Researcher: The target is a bacterial ferrous iron transporter FeoA-like domain-containing protein: MKEHRSIRQMAVGEKACIARISAEGELGRRIRDMGLVPGAEVEIVGRAPLNDPVALRLKGFTLSLRNNEADYLFVAKRNGDQA

The starting antibody Fv, numbered sequentially along each chain, is: VH: EVQLVQSGGGLVKPGGSLRLSCAASGINFDDSDMSWVRQAPGKGLEWVSVIKSEGKTGYADSVKGRFTISRDNSKNTLYLQMNSLRAEDTAVYYCARLYHDFALGSFFDYWGQGTLVTVSS VL: DIQMTQSPSSLSASVGDRVTITCRASQSIGNFLNWYQQKPGKAPKLLIYAANKLQSGVPSRFSGSGSETEFTLTISSLHPDDFATYYCQQGLFTSPITFGQGTKVEIK

Structure prediction before any mutation:
Amino acid sequence: MKEHRSIRQMAVGEKACIARISAEGELGRRIRDMGLVPGAEVEIVGRAPLNDPVALRLKGFTLSLRNNEADYLFVAKRNGDQA
Amino acid sequence: EVQLVQSGGGLVKPGGSLRLSCAASGINFDDSDMSWVRQAPGKGLEWVSVIKSEGKTGYADSVKGRFTISRDNSKNTLYLQMNSLRAEDTAVYYCARLYHDFALGSFFDYWGQGTLVTVSS
Amino acid sequence: DIQMTQSPSSLSASVGDRVTITCRASQSIGNFLNWYQQKPGKAPKLLIYAANKLQSGVPSRFSGSGSETEFTLTISSLHPDDFATYYCQQGLFTSPITFGQGTKVEIK
């Protein structure tokens, strides 16, 4: 049982923190090199009509993830209330 | 070298049908998303349809229900079946490869030469 | 749908001029903005992707800038080969994919 959600389950406008990344190899390295690491704060800023790709906001930039890339990213709720 | 070679255009009456073809070489067609983009005489570019490498399809509202995009990976060929054609479908039709990267987004890096479709009474 | 608006619709310029074309998106598209060049009777050709990255084989006099909703294509010194129509296109979503209306660059 996972307490963490896939980013594909996040609503547009929802913010969360990366909890786990299951990607390995080159894809996993590229994902982490872009700053998608445990603890990183992300926001869903849009989804294409085919639910693929999804627009994910990191600090200072936006990524466009296909479903097969997004399936490797898991989030937890942001801890604590933001000011 | 990458080539997208198109065929299948021509003159057709309103209500008619036409099938466009786009033969690819020099790319990994099976792993490529492919798209049709059209341009009416003297007008700008208008996206028509996309087919993803996994087979999902998308259509512009103006053609939905009348046009069908398909692919035959064994022939490295993209198709557009156009039914119930209207005068406003008159355009040069381009096939194009749609490249995607999660950091770079989506863009058309290779284009076919274009095929004229004329719908006229 | 994301609307893309280019300006100007057309411009006249001389060889050697600096030319700037603007593209505005109706909502933020991050850096996912592409530029194409099209000459009469020819297919479009990719110039710039991801706002500011030059496609292989494109002369360095072409550059792109901007992010989110406002983008520019700049030709630092116009060559005879650069008289063409230029299109922007948002690369954030793929259904629909949307283009600007085009900017025609003509010889003065």

Modeller: All structures and binding outcomes here are computed predictions, not assay measurements.

Researcher: The first mutant takes heavy-chain aspartate 101 to tyrosine, phenylalanine 102 to tyrosine and alanine 103 to phenylalanine, plus light-chain phenylalanine 93 to methionine. On the target, Asp101 pairs with Arg30, Phe102 lies against Arg30, Ile31, Met34, Leu63, Leu65 and Glu69, Ala103 meets Met34, and Phe93 covers Gly46 through Ala48. Would this tighten or loosen the grip?

Modeller: Loosen it, by prediction, so the parent stays. Tyr102 hydrogen-bonds to the target's Arg30 and Glu69, and Phe103 reaches Phe61 and Leu63. But the Arg30 salt bridge disappears and Met93 keeps only Ala48, losses that may outweigh the gains.

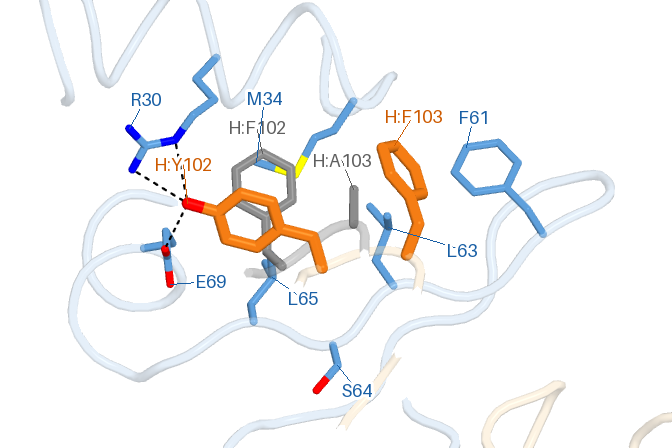
Heavy-chain phenylalanine 102 to tyrosine and alanine 103 to phenylalanine near target Arg30, Met34 and Phe61, with old side chains gray, new ones orange and target residues blue. Each close-up shows one of several predicted models, with close polar atoms joined by dashes; the text goes by what most predictions agree on, which may be fewer bonds.

Researcher: Rate heavy-chain aspartate 33 to proline with phenylalanine 102 to tryptophan: helps, hurts or neutral? Asp33 pairs with the target's Arg66, and Phe102 sits by Ile31 and Met34.

Modeller: It hurts predicted binding badly, and no reliable pose emerges. Proline cannot form the salt bridge and tryptophan may be too bulky, but their effects are inseparable.

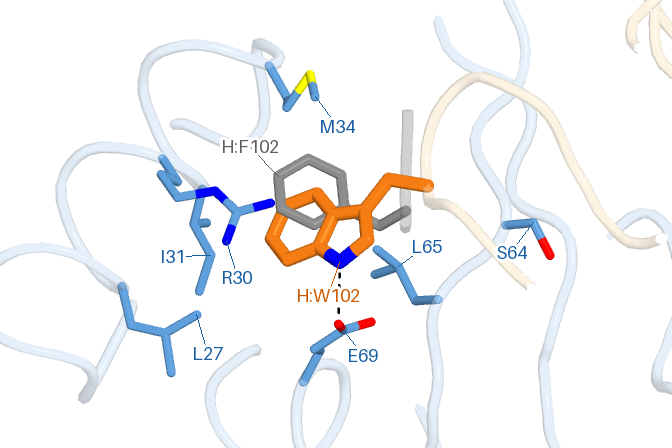
Heavy-chain phenylalanine 102 to tryptophan beside target Arg30, Ile31 and Met34.

Researcher: With only heavy-chain phenylalanine 102 to methionine, in that same patch, does the mutant bind less well than the parent?

Modeller: No, it is predicted to bind better and becomes the parent. Met102 gives up the target's Ile31 and Leu63 but keeps Met34, Leu65 and the backbone hydrogen bond with Ser64. Heavy-chain His100 loses Pro53 and adds a hydrogen bond to Ser64. A flexible chain may fit more easily than a ring.

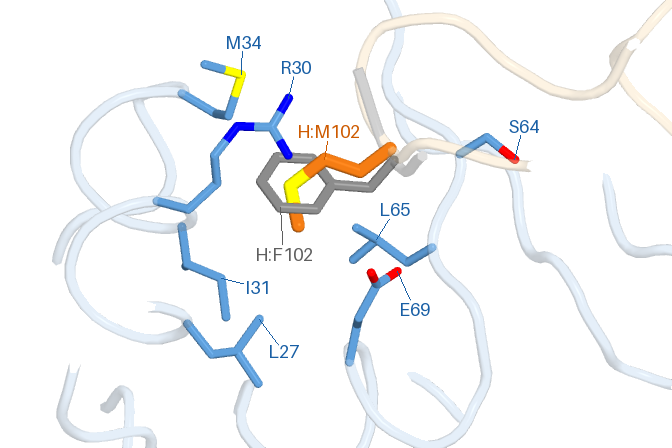
Heavy-chain phenylalanine 102 to methionine among target Met34, Ser64 and Leu65.

Researcher: Would light-chain glycine 30 to alanine with serine 95 to aspartate tighten or loosen the grip? Gly30 grazes the target's Thr62, and Ser95 rests on Leu50.

Modeller: The prediction is tighter, and both carry forward. Ala30 now packs against Thr62, its methyl perhaps filling a gap. Asp95 still rests on Leu50, which reveals no advantage of its own.

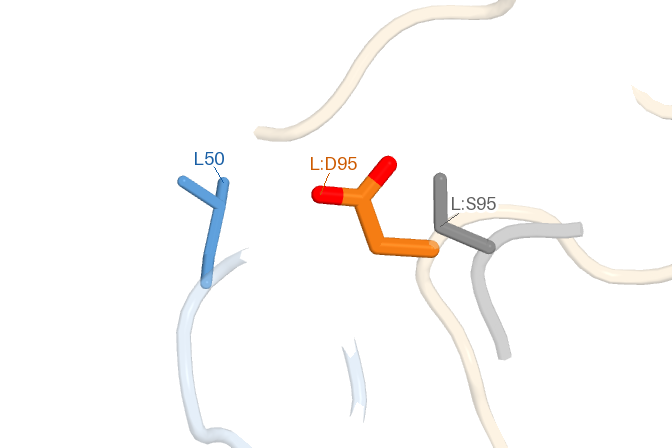
Light-chain serine 95 to aspartate beside target Leu50.

Researcher: Rate heavy-chain lysine 52 to asparagine with aspartate 101 to tyrosine. The old residues pair with the target's Asp52 and Arg30, respectively.

Modeller: It hurts the computed binding greatly. Asn52 only brushes the target's Arg66, and Tyr101 leans on Arg30. Neutral contacts probably cannot replace those salt bridges.

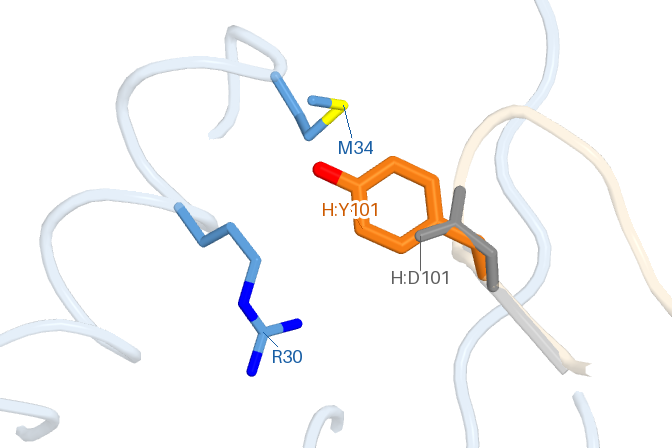
Heavy-chain aspartate 101 to tyrosine near target Arg30 and Met34.

Researcher: Take light-chain asparagine 31 to glutamine, leucine 92 to phenylalanine, phenylalanine 93 to isoleucine and threonine 94 to tryptophan. Asn31 has no stable partner. On the target, Leu92 touches Ala55, Phe93 covers Gly46 through Ala48, and Thr94 skims Asp52 and Pro53. Does this mutant bind less well?

Modeller: No, it is expected to bind better and becomes the parent. Gln31 hydrogen-bonds to the target's Thr62 backbone, Phe92 spans Val45, Gly46 and Ala55, Ile93 holds Arg47 and Ala48, and Trp94 lies on Pro53 and Arg66. Heavy-chain His100 also picks up Pro53 and Leu65. Broader coverage probably helps, though no substitution can take sole credit.

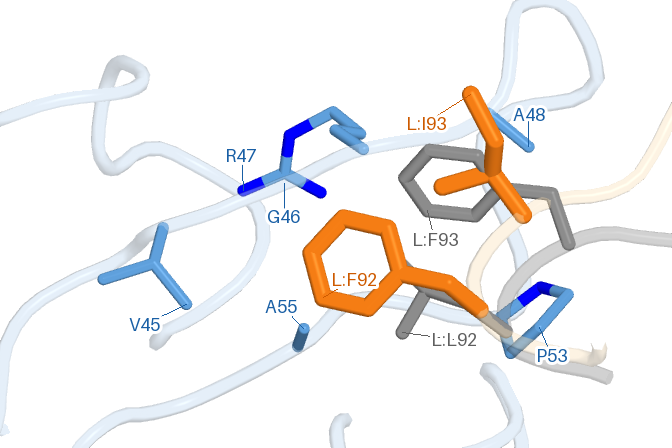
Light-chain leucine 92 to phenylalanine and phenylalanine 93 to isoleucine along target Val45 through Ala48 and Ala55.

Researcher: Would light-chain tryptophan 94 to leucine, at the target's Pro53 and Arg66, tighten or loosen the grip?

Modeller: Loosen it, in the model. Leu94 keeps only Pro53, which heavy-chain His100 loses. Heavy-chain Glu54 gains a salt bridge to Arg66, apparently too little to replace a broad ring against arginine.

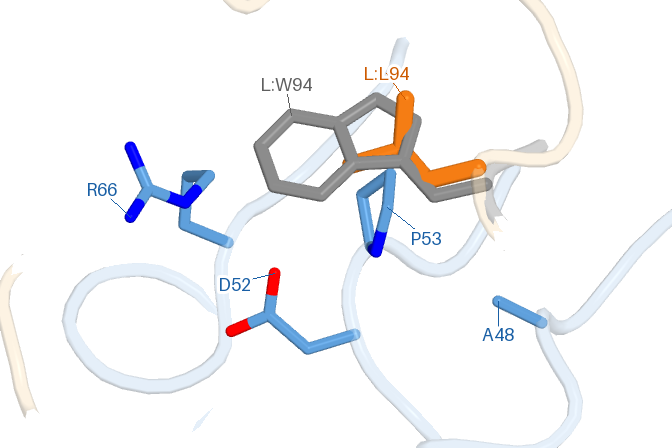
Light-chain tryptophan 94 to leucine near target Pro53 and Arg66.

Researcher: Rate heavy-chain histidine 100 to glutamate with aspartate 101 to tyrosine. His100 hydrogen-bonds to the target's Ser64 and touches Pro53, Leu65 and Arg66, while Asp101 pairs with Arg30.

Modeller: It hurts severely in the prediction, leaving no trustworthy pose. Removing the histidine ring and the neighbouring charge together may undo this loop's anchoring.

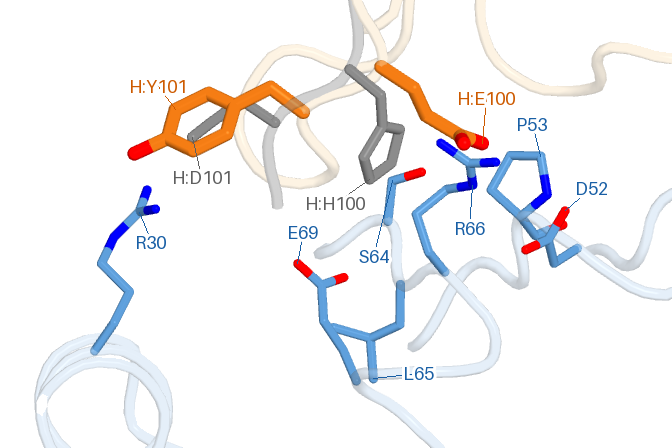
Heavy-chain histidine 100 to glutamate and aspartate 101 to tyrosine, laid onto the parent's pose near target Arg30, Ser64 and Arg66.

Researcher: Heavy-chain aspartate 101 to leucine comes with light-chain glutamine 31 to glycine. The old residues hold the target's Arg30 and Thr62 backbone, respectively. Does this mutant bind less well?

Modeller: Yes, less well, as modelled. Leu101 scarcely reaches the target's Ser64, and Gly31 has no lasting contact. Either lost polar interaction could be responsible.

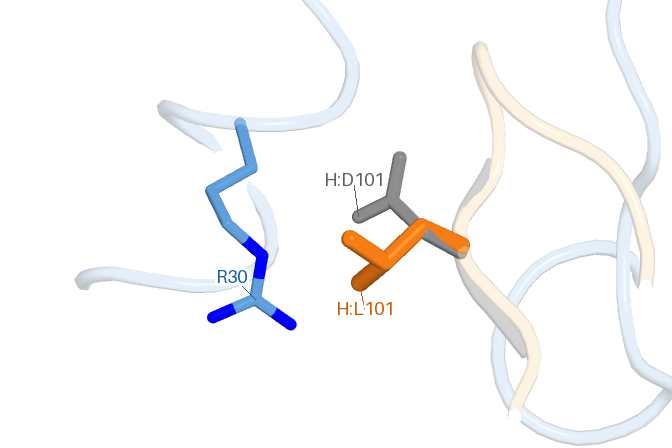
Heavy-chain aspartate 101 to leucine beside target Arg30.

Researcher: Would heavy-chain histidine 100 to phenylalanine alone, at the target's Ser64, tighten or loosen the grip?

Modeller: It is predicted to loosen it. Phe100 packs against the target's Ser64, Arg66 and Glu69, but the hydrogen bonds go. Heavy-chain Lys56 gains a salt bridge to Asp52, while light-chain contacts shift and Trp94 loses Arg66. Histidine's polar nitrogens seem to matter beyond its ring shape.

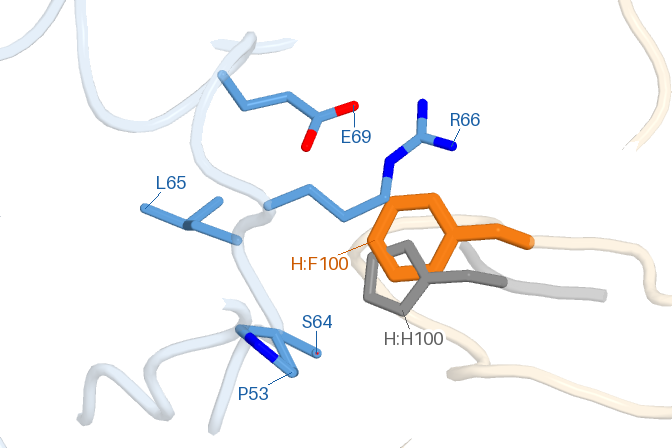
Heavy-chain histidine 100 to phenylalanine near target Ser64, Arg66 and Glu69.

Researcher: Rate heavy-chain glutamate 54 to aspartate and alanine 103 to isoleucine, with light-chain tryptophan 94 to serine and aspartate 95 to serine. On the target, Glu54 grazes Arg66, Ala103 grazes Arg30, Met34 and Leu63, Trp94 covers Pro53 and Arg66, and Asp95 now rests on Pro49.

Modeller: It hurts predicted binding greatly. Ile103 packs against Met34, but both serines make only glancing contact. Asp54 sits near the target's like-charged Asp52, which loses its salt bridge with heavy-chain Lys52. Repulsion and lost packing may both contribute.

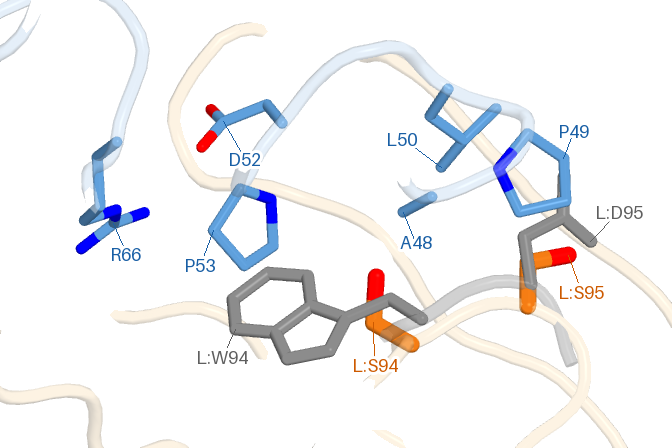
Light-chain tryptophan 94 to serine and aspartate 95 to serine near target Pro49, Pro53 and Arg66.

Researcher: Consider heavy-chain aspartate 33 to glycine with valine 50 to phenylalanine. Asp33 pairs with the target's Arg66, and Val50 has no regular contact. Does this mutant bind less well?

Modeller: Yes, far less well, by prediction. Neither new residue holds the target. The missing salt bridge is a likely cause, though Phe50 could also crowd its neighbours.

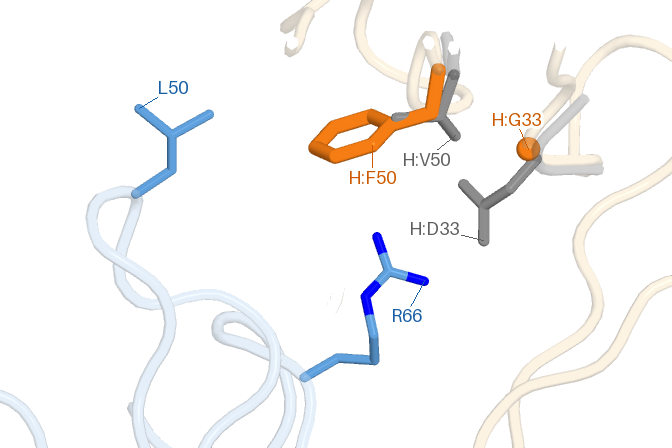
Heavy-chain aspartate 33 to glycine and valine 50 to phenylalanine near target Leu50 and Arg66.

Researcher: Would heavy-chain histidine 100 to threonine with light-chain isoleucine 93 to methionine tighten or loosen the grip? His100 bonds to the target's Ser64, and Ile93 touches Arg47 and Ala48.

Modeller: Loosen it sharply, in the model. Thr100 touches only the target's Arg66 and Met93 only Ala48, though heavy-chain Glu54 gains a salt bridge to Arg66. Threonine is polar but probably too short to reach Ser64.

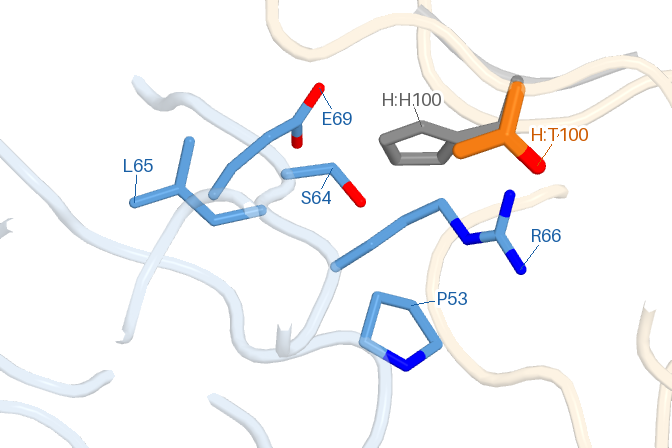
Heavy-chain histidine 100 to threonine near target Ser64 and Arg66.

Researcher: Rate light-chain isoleucine 93 to phenylalanine alone, at the target's Arg47 and Ala48.

Modeller: It hurts the computed binding. Phe93 adds the target's Gly46, but neighbouring Phe92 loses Val45. The adjacent rings may compete for room.

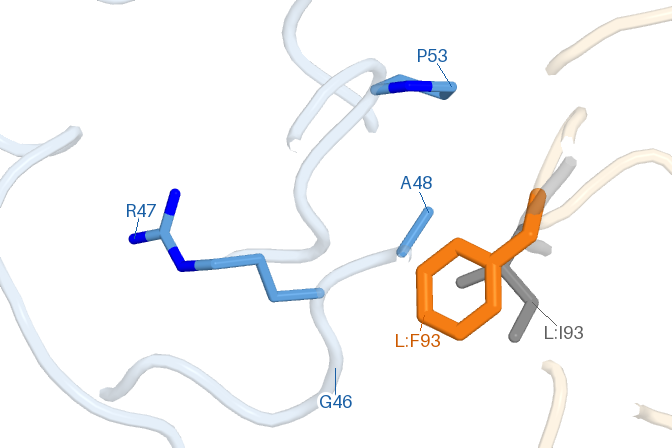
Light-chain isoleucine 93 to phenylalanine beside target Gly46, Arg47 and Ala48.

Researcher: With light-chain tryptophan 94 to isoleucine, at the target's Pro53 and Arg66, does the mutant bind less well?

Modeller: Yes, the prediction is weaker. Like leucine, isoleucine keeps Pro53 and misses Arg66, suggesting that hydrophobicity without tryptophan's reach falls short.

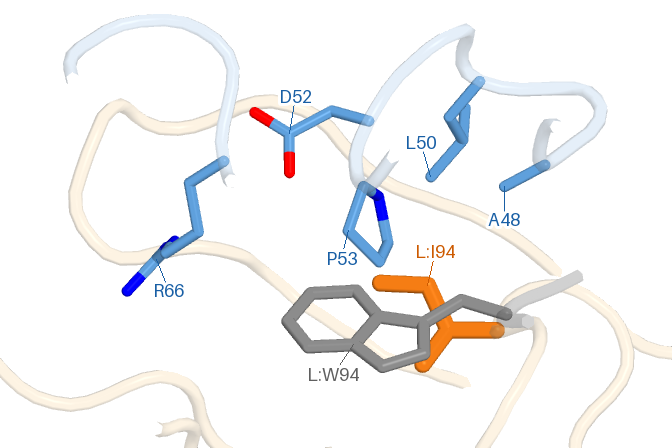
Light-chain tryptophan 94 to isoleucine near target Pro53 and Arg66.

Researcher: Would light-chain phenylalanine 92 to leucine with isoleucine 93 to phenylalanine tighten or loosen the grip? Phe92 covers the target's Val45, Gly46 and Ala55, and Ile93 its Arg47 and Ala48.

Modeller: It is expected to loosen it. Phe93 gains Gly46, but Leu92 keeps only Ala55, and heavy-chain His100 loses the target's Leu65. The ring seems better placed at 92, where it can reach Val45.

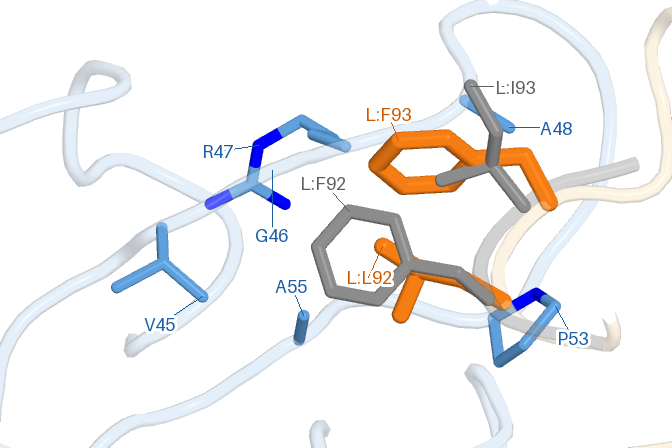
Light-chain phenylalanine 92 to leucine and isoleucine 93 to phenylalanine along target Val45 through Ala48 and Ala55.

Researcher: Which design is best overall?

Modeller: The current parent, with heavy-chain Met102 and light-chain Ala30, Gln31, Phe92, Ile93, Trp94 and Asp95. It has a confidently modelled interface and is predicted to bind far better than the start: VH: EVQLVQSGGGLVKPGGSLRLSCAASGINFDDSDMSWVRQAPGKGLEWVSVIKSEGKTGYADSVKGRFTISRDNSKNTLYLQMNSLRAEDTAVYYCARLYHDMALGSFFDYWGQGTLVTVSS VL: DIQMTQSPSSLSASVGDRVTITCRASQSIAQFLNWYQQKPGKAPKLLIYAANKLQSGVPSRFSGSGSETEFTLTISSLHPDDFATYYCQQGFIWDPITFGQGTKVEIK

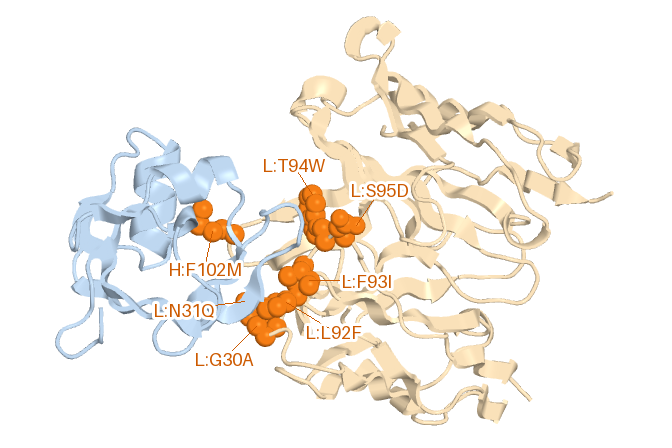
The final complex, with the target pale blue, the binder pale orange and side chains that differ from the start as orange spheres.

Researcher: What does this target want from a binder?

Modeller: The predictions favor complementary charges: heavy-chain Asp33, Lys52 and Asp101 against the target's Arg66, Asp52 and Arg30, though none was replaced alone. The target's Ser64 is best served by heavy-chain His100's polar ring and the backbone of Met102, whose flexible side chain suits Met34 and Leu65.

On the light chain, they favor aromatic Phe92 over the target's Val45 and Ala55, compact Ile93 on Arg47 and Ala48, and broad Trp94 across Pro53 and Arg66. Ala30 and Gln31 meet Thr62, while the unvaried Phe32 covers Thr62 through Ser64 and Glu68 pairs with Arg57.

They argue against trading salt bridges for neutral packing, replacing heavy-chain His100, shrinking light-chain Trp94 or putting phenylalanine at light-chain 93.